# Substitutions in a minibinder against a DUF4468 domain-containing protein

The target was a DUF4468 domain-containing protein from *Roseivirga*.

Target sequence, possibly a single domain: MIMNRNILYVCCILLLSFSGVSKAQSSSYPQIQKLLNQTKGQRLIKDMFENESLVSQSITVNSFTIVKKDKDLGQLETRYYDVPWEDKFRVGCADVKHNKKLIECDFYFEKDFKYTLKWLNDNDEATEHKTSIISVYLIKKDKNRDEFFDQIRPFRSN

Starting minibinder sequence: MSEEDLKIISEAVKEVTELREQGASAEEMAEVLMEYFKQFDEADPNASRAKKRMKRNAIMSQLAGVFEPGEMISLGKEVVLLLQAQ

The predicted pose of the binder on its target:
Amino acid sequence: MIMNRNILYVCCILLLSFSGVSKAQSSSYPQIQKLLNQTKGQRLIKDMFENESLVSQSITVNSFTIVKKDKDLGQLETRYYDVPWEDKFRVGCADVKHNKKLIECDFYFEKDFKYTLKWLNDNDEATEHKTSIISVYLIKKDKNRDEFFDQIRPFRSN
Amino acid sequence: MSEEDLKIISEAVKEVTELREQGASAEEMAEVLMEYFKQFDEADPNASRAKKRMKRNAIMSQLAGVFEPGEMISLGKEVVLLLQAQ
């Protein structure tokens, strides 16, 4: 049963990669963005100093930006650059422990890319880092989850 | 909480408080705290995220009793930056 899902993804990728690469590339991200917008205000976890919640998540063909709010510290922006969304990646999803309305989907890429961290309530400069992993949050409803995977599916390798 | 965890907490609070008295920046104190957080992880490499958070919060709670609120916000911001960069 699980193998049938993977075979379906491979077949879909092959069909789209020949004729639909340029079309799927530009139209998929606005629909994904609409799903991401539904997470605004959702609580993630209590970590470090207490309350953390989602302010926004933004995606483009080569980037991802997430802003989280800490009740006491302010808004922390994480901005990822040159994200290889259209290259091979693995994805795994799990429920958010402190908010059952959310799922967290971790994307594992084969190469590193730059990201920055910045407290938006300060004038301090951003700090620069590298990673190959991005965590994305969605509202846990079958319709939203199915739509997200339909939009990202052509680029998923497994 | 283990006896080793309590020792790490006591040492961290003492060293960071001494750094504050010497005029260290929030960034400098946060870097020192990260080394103590690493000691927790090395002592219990299979600890859950919740358990790791509890140990870090134990140190930060004791520092909050010593530091002014503005100092704690500055220190907390630096610690979060370093944790997120891991």

Nothing was measured in the laboratory; all structures and outcomes described here were computed predictions.

## Round 1: V79G

The substitution V79G made the design a far poorer predicted binder. V79, in binder helix 4, had no steady contact with the target, yet the glycine variant could not be placed on the target with confidence. Glycine has no side chain and favors helices poorly, so it may have destabilized the binder's own fold. The starting sequence remained the working design.

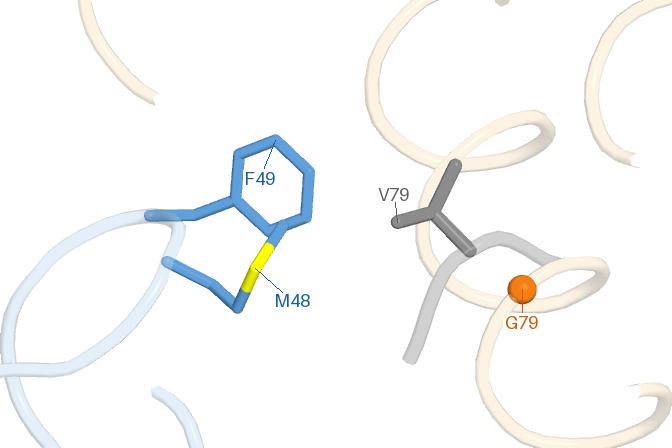
V79G laid onto the earlier design's pose, with the old residue in gray, the new one in orange and target M48 and F49 in blue. In every panel, a dashed line is a polar contact in that particular model; a bond that most other predictions lack is treated as absent in the text.

## Round 2: A50D

A50D, in helix 3, was predicted to improve binding. The alanine had made no lasting target contact, whereas the aspartate lay against target K97, formed a salt bridge with it and hydrogen-bonded to target H98. The neighboring binder residue R49 also gained a salt bridge to target E104. Matching charges probably helped anchor this part of the helix. A50D was carried into the working design.

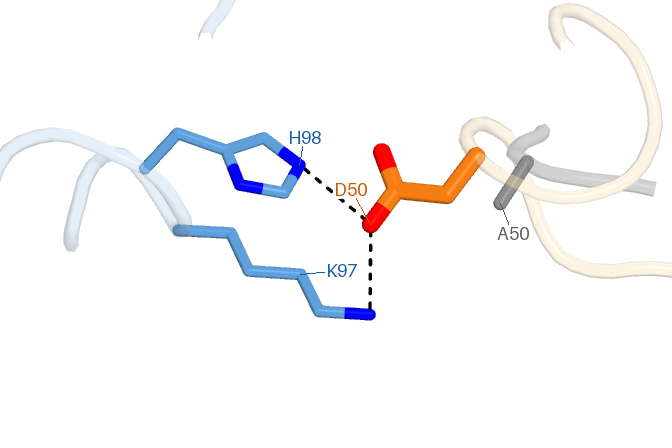
A50D beside target K97 and H98.

## Round 3: K14E

With K14E, predicted binding was essentially unchanged. Position 14 lay in helix 1, where neither lysine nor glutamate engaged the target, which probably explained why reversing the charge mattered so little. A hydrogen bond appeared between binder N57 and target D47 without evident benefit, and the substitution was not kept.

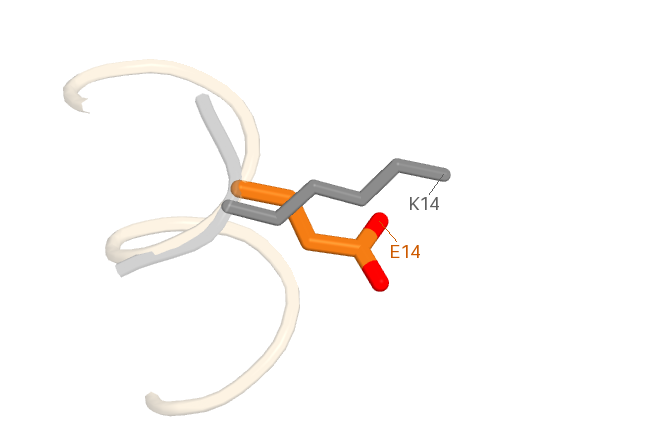
K14E, with no target residue near enough to be drawn.

## Round 4: L81F

The L81F variant underperformed the working design in silico by a wide margin. The leucine, in helix 4, had rested against target L117 and W119; with phenylalanine, no reliable bound arrangement emerged. Both side chains are hydrophobic, so the likely problem was shape, with the larger, rigid ring fitting poorly where a branched chain had sat. Leucine was retained.

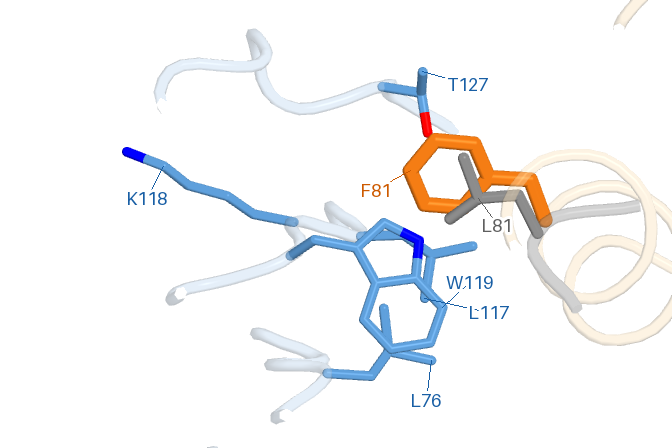
L81F with target L76, L117, K118, W119 and T127.

## Round 5: Q84A

Q84A, near the end of helix 4, was about level with the working design by the score. Like glutamine, alanine touched target L117. It also made a backbone hydrogen bond to target Y115, while binder N57 gained a hydrogen bond to target E50. The glutamine's side-chain amide thus seemed dispensable, but removing it offered no advantage, and Q84 stayed.

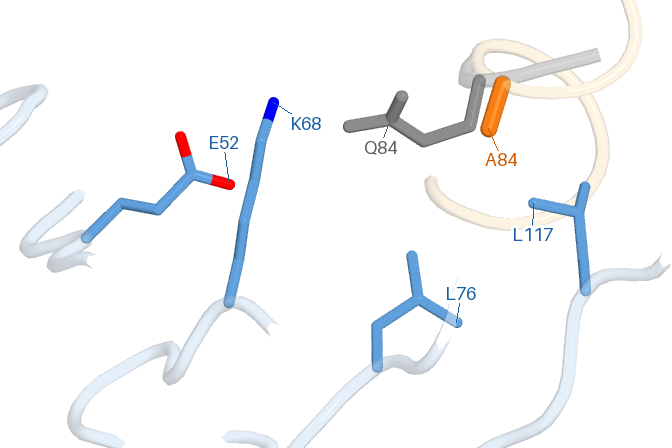
Q84A with target E52, K68, L76 and L117.

## Round 6: V80T

The V80T variant was predicted to bind more tightly. Both valine and threonine at this helix 4 position leaned on target W119, so the contacts did not explain the gain. Threonine keeps valine's branched shape while exchanging a methyl group for a hydroxyl, which might have suited a partly exposed site. The working design now carried A50D and V80T.

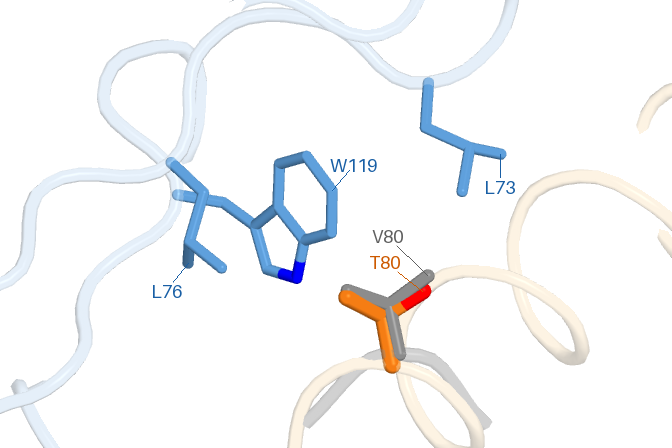
V80T near target L73, L76 and W119.

## Round 7: S61A

S61A gave neither a better nor a poorer predicted binder. The serine, in helix 3, had only grazed target F49, and alanine settled more fully against the ring. A methyl group suits an aromatic surface, but the added contact was apparently too small to matter. The substitution was set aside.

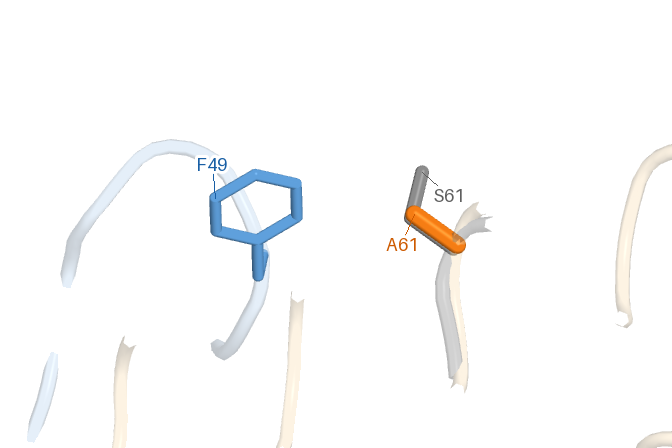
S61A beside target F49.

## Round 8: N57Q

N57Q was predicted to impair binding. From helix 3, the asparagine had lain against target F49 and E50, and glutamine kept only the contact with F49. The two side chains end in the same amide, which suggested that the extra methylene spoiled the fit beside E50. The working design kept N57.

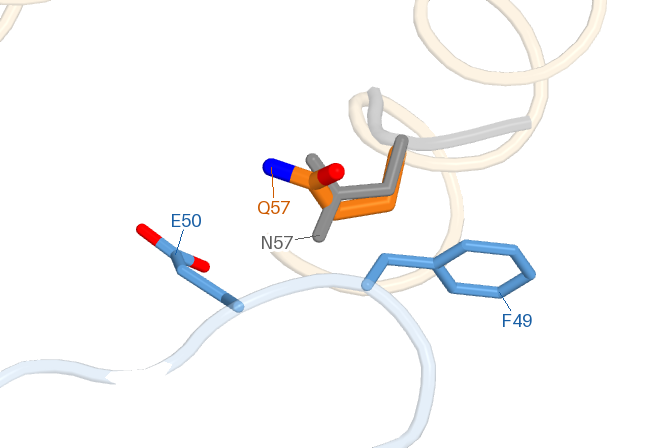
N57Q with target F49 and E50.

## Round 9: Q84Y

The Q84Y variant was inferior by the score. In the current working design, Q84 touched target L117 and made a backbone hydrogen bond to target Y115. Tyrosine preserved both interactions, reached target L76 and added hydrogen bonds to target E52 and K68. These contacts did not account for the decline, although accommodating the ring or displacing water from charged groups may have carried a cost. Q84Y was discarded.

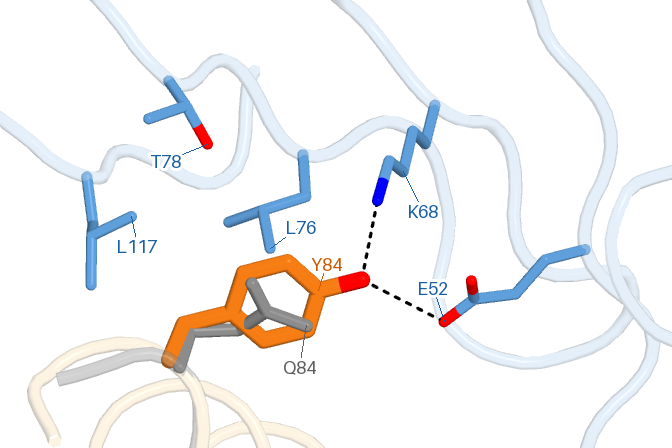
Q84Y among target E52, K68, L76, T78 and L117.

## Round 10: G76I

With G76I, the design was predicted to bind far more weakly. The glycine, in helix 4, had scarcely reached target L73. Isoleucine packed against that residue, and binder A85 gained a backbone hydrogen bond to target Y115, so the contacts gave no clear reason for the loss. A bulky, branched side chain may have hindered the helix's close approach to the target. Glycine stayed.

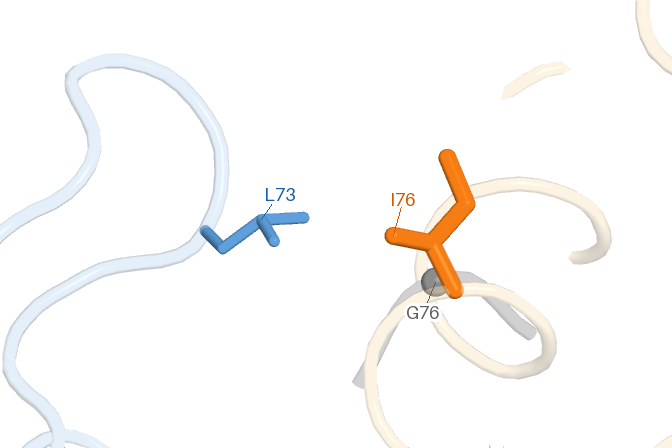
G76I beside target L73.

## Round 11: R53K

R53K, in helix 3, underperformed in silico. Arginine had formed salt bridges with target D47 and E50, packed against target I45 and E50, and hydrogen-bonded to target H98. Lysine kept the salt bridges and the E50 packing but lost I45 and H98. Nearby, binder R49 lost its bridge to target E104, and binder D50 lost its packing against target K97 and its hydrogen bond to H98.

Positive charge alone therefore seemed insufficient. Arginine's broad guanidinium group, which donates hydrogen bonds in several directions, probably organized the surrounding network. R53 was retained.

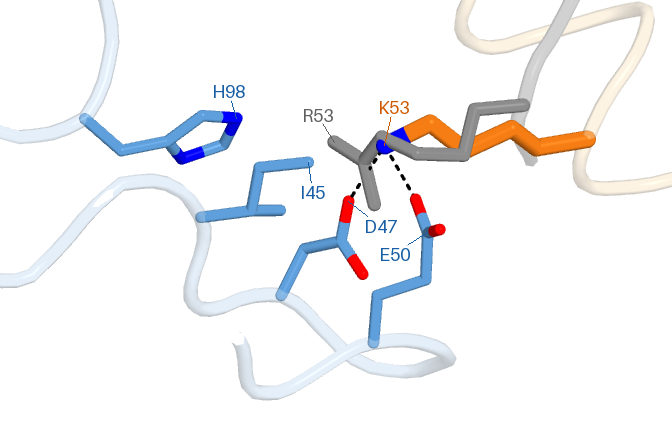
R53K with target I45, D47, E50 and H98.

## Round 12: R49H

R49H produced a poorer predicted binder. The arginine had extended from helix 3 to form a salt bridge with target E104, whereas histidine found no consistent partner on the target. Being shorter and mostly uncharged at neutral pH, histidine presumably could not replace that ion pair. It was not adopted.

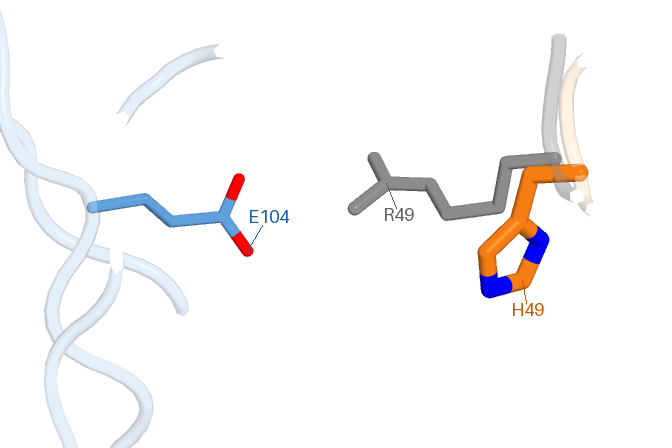
R49H and target E104.

## Round 13: R53D

R53D was predicted to impair binding severely. Arginine's contacts with target I45, D47, E50 and H98 disappeared, and the aspartate placed a negative charge close to that of E50. The binder shifted on the target, losing the bridge from its R49 to target E104 and the contact of its N57 with target F49. Repulsion probably compounded the loss of the network that lysine had partly preserved. The working design was unchanged.

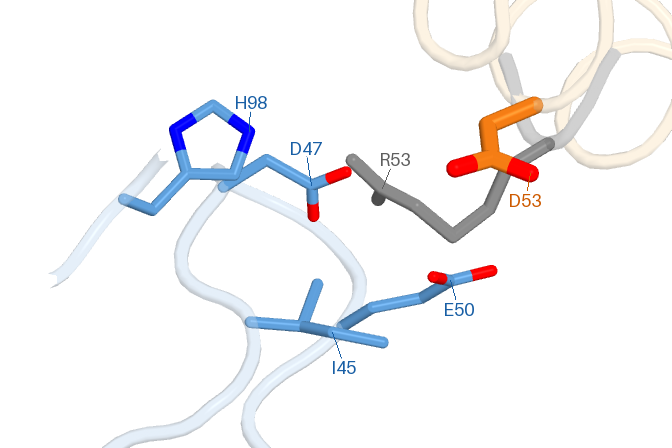
R53D with target I45, D47, E50 and H98.

## Round 14: R49E

The R49E variant was predicted to bind more weakly. The salt bridge to target E104 vanished, and the glutamate made no stable target contact. Together with R49H, this suggested that the shared defect was the absence of a long, positive side chain able to reach E104. Arginine was again kept.

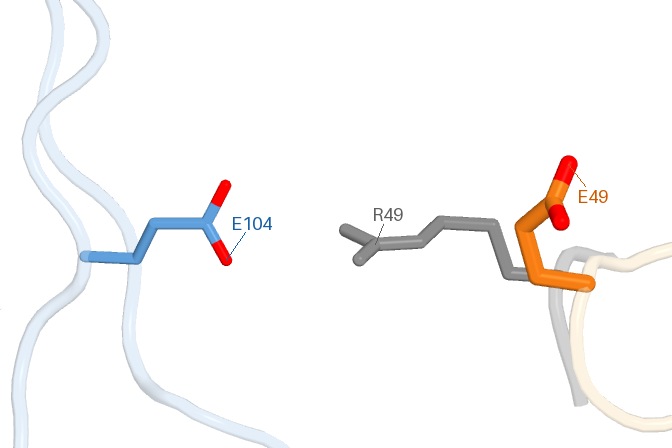
R49E and target E104.

## Round 15: D50T

D50T was far inferior to the working design by the score. Aspartate had supplied packing and a salt bridge to target K97, along with a hydrogen bond to target H98. Threonine merely brushed target D47, K97 and H98, and the binder moved from its earlier position. Since neither alanine nor threonine matched aspartate, the site appeared to favor a negative charge over a side chain that was simply small or polar. D50 remained.

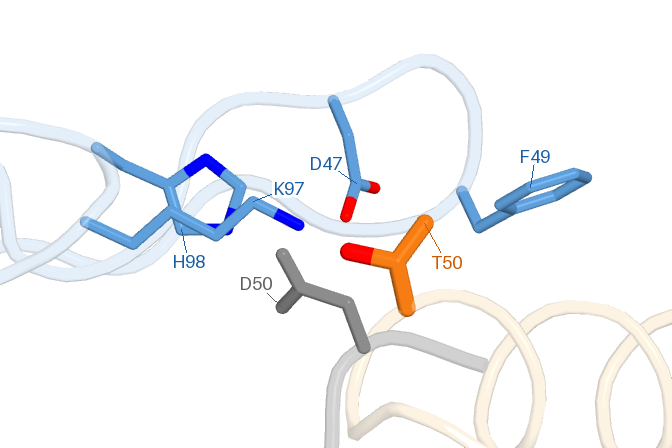
D50T with target D47, F49, K97 and H98.

## Round 16: N57E

N57E underperformed the working design in silico. Glutamate maintained asparagine's contacts with target F49 and E50 but brought its negative charge close to E50. Repulsion was a plausible cause, and length may also have contributed, since the equally long but neutral glutamine had also been unfavorable. N57 was retained.

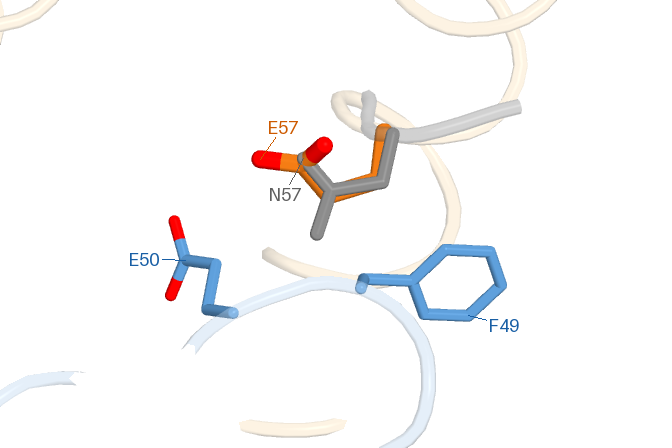
N57E with target F49 and E50.

## The final design: A50D and V80T

The best design overall combined A50D and V80T. It was a far better predicted binder than the starting sequence, although its interface was modelled with only moderate confidence.

Final sequence: MSEEDLKIISEAVKEVTELREQGASAEEMAEVLMEYFKQFDEADPNASRDKKRMKRNAIMSQLAGVFEPGEMISLGKEVTLLLQAQ

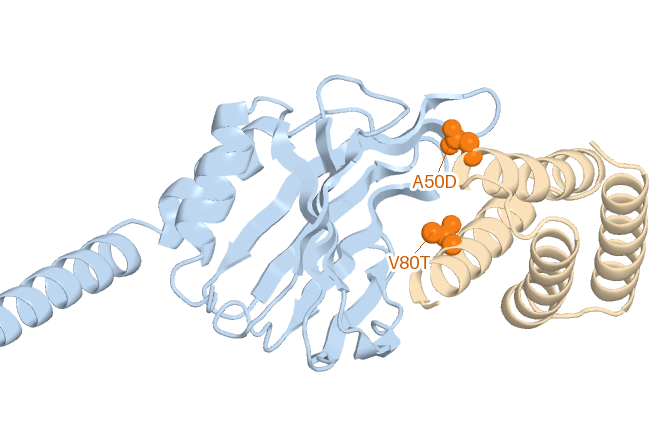
The final complex, with the target in pale blue, the binder in pale orange and the side chains introduced by A50D and V80T as orange spheres.

## What this target wanted from a binder

On binder helix 3, the predictions favored complementary charges with the appropriate reach: arginine at 49 for target E104, aspartate at 50 for target K97 and H98, and arginine at 53 for target I45, D47, E50 and H98. Even lysine fell short at 53. At 57, the short, neutral asparagine was preferred beside target F49 and E50.

On helix 4, they favored close packing without added bulk: glycine at 76, threonine at 80 against target W119, and leucine at 81 against target L117 and W119. Position 84 accepted glutamine or alanine. Binder I73 touched target L73, binder K77 engaged target L73, W119 and D122, and binder A85 met target H129, but these positions were never varied.

The predictions argued against acidic residues at binder positions 49, 53 and 57, an uncharged residue at 50, glycine at 79, and larger side chains at 76, 81 and 84, even where extra bulk made new contacts.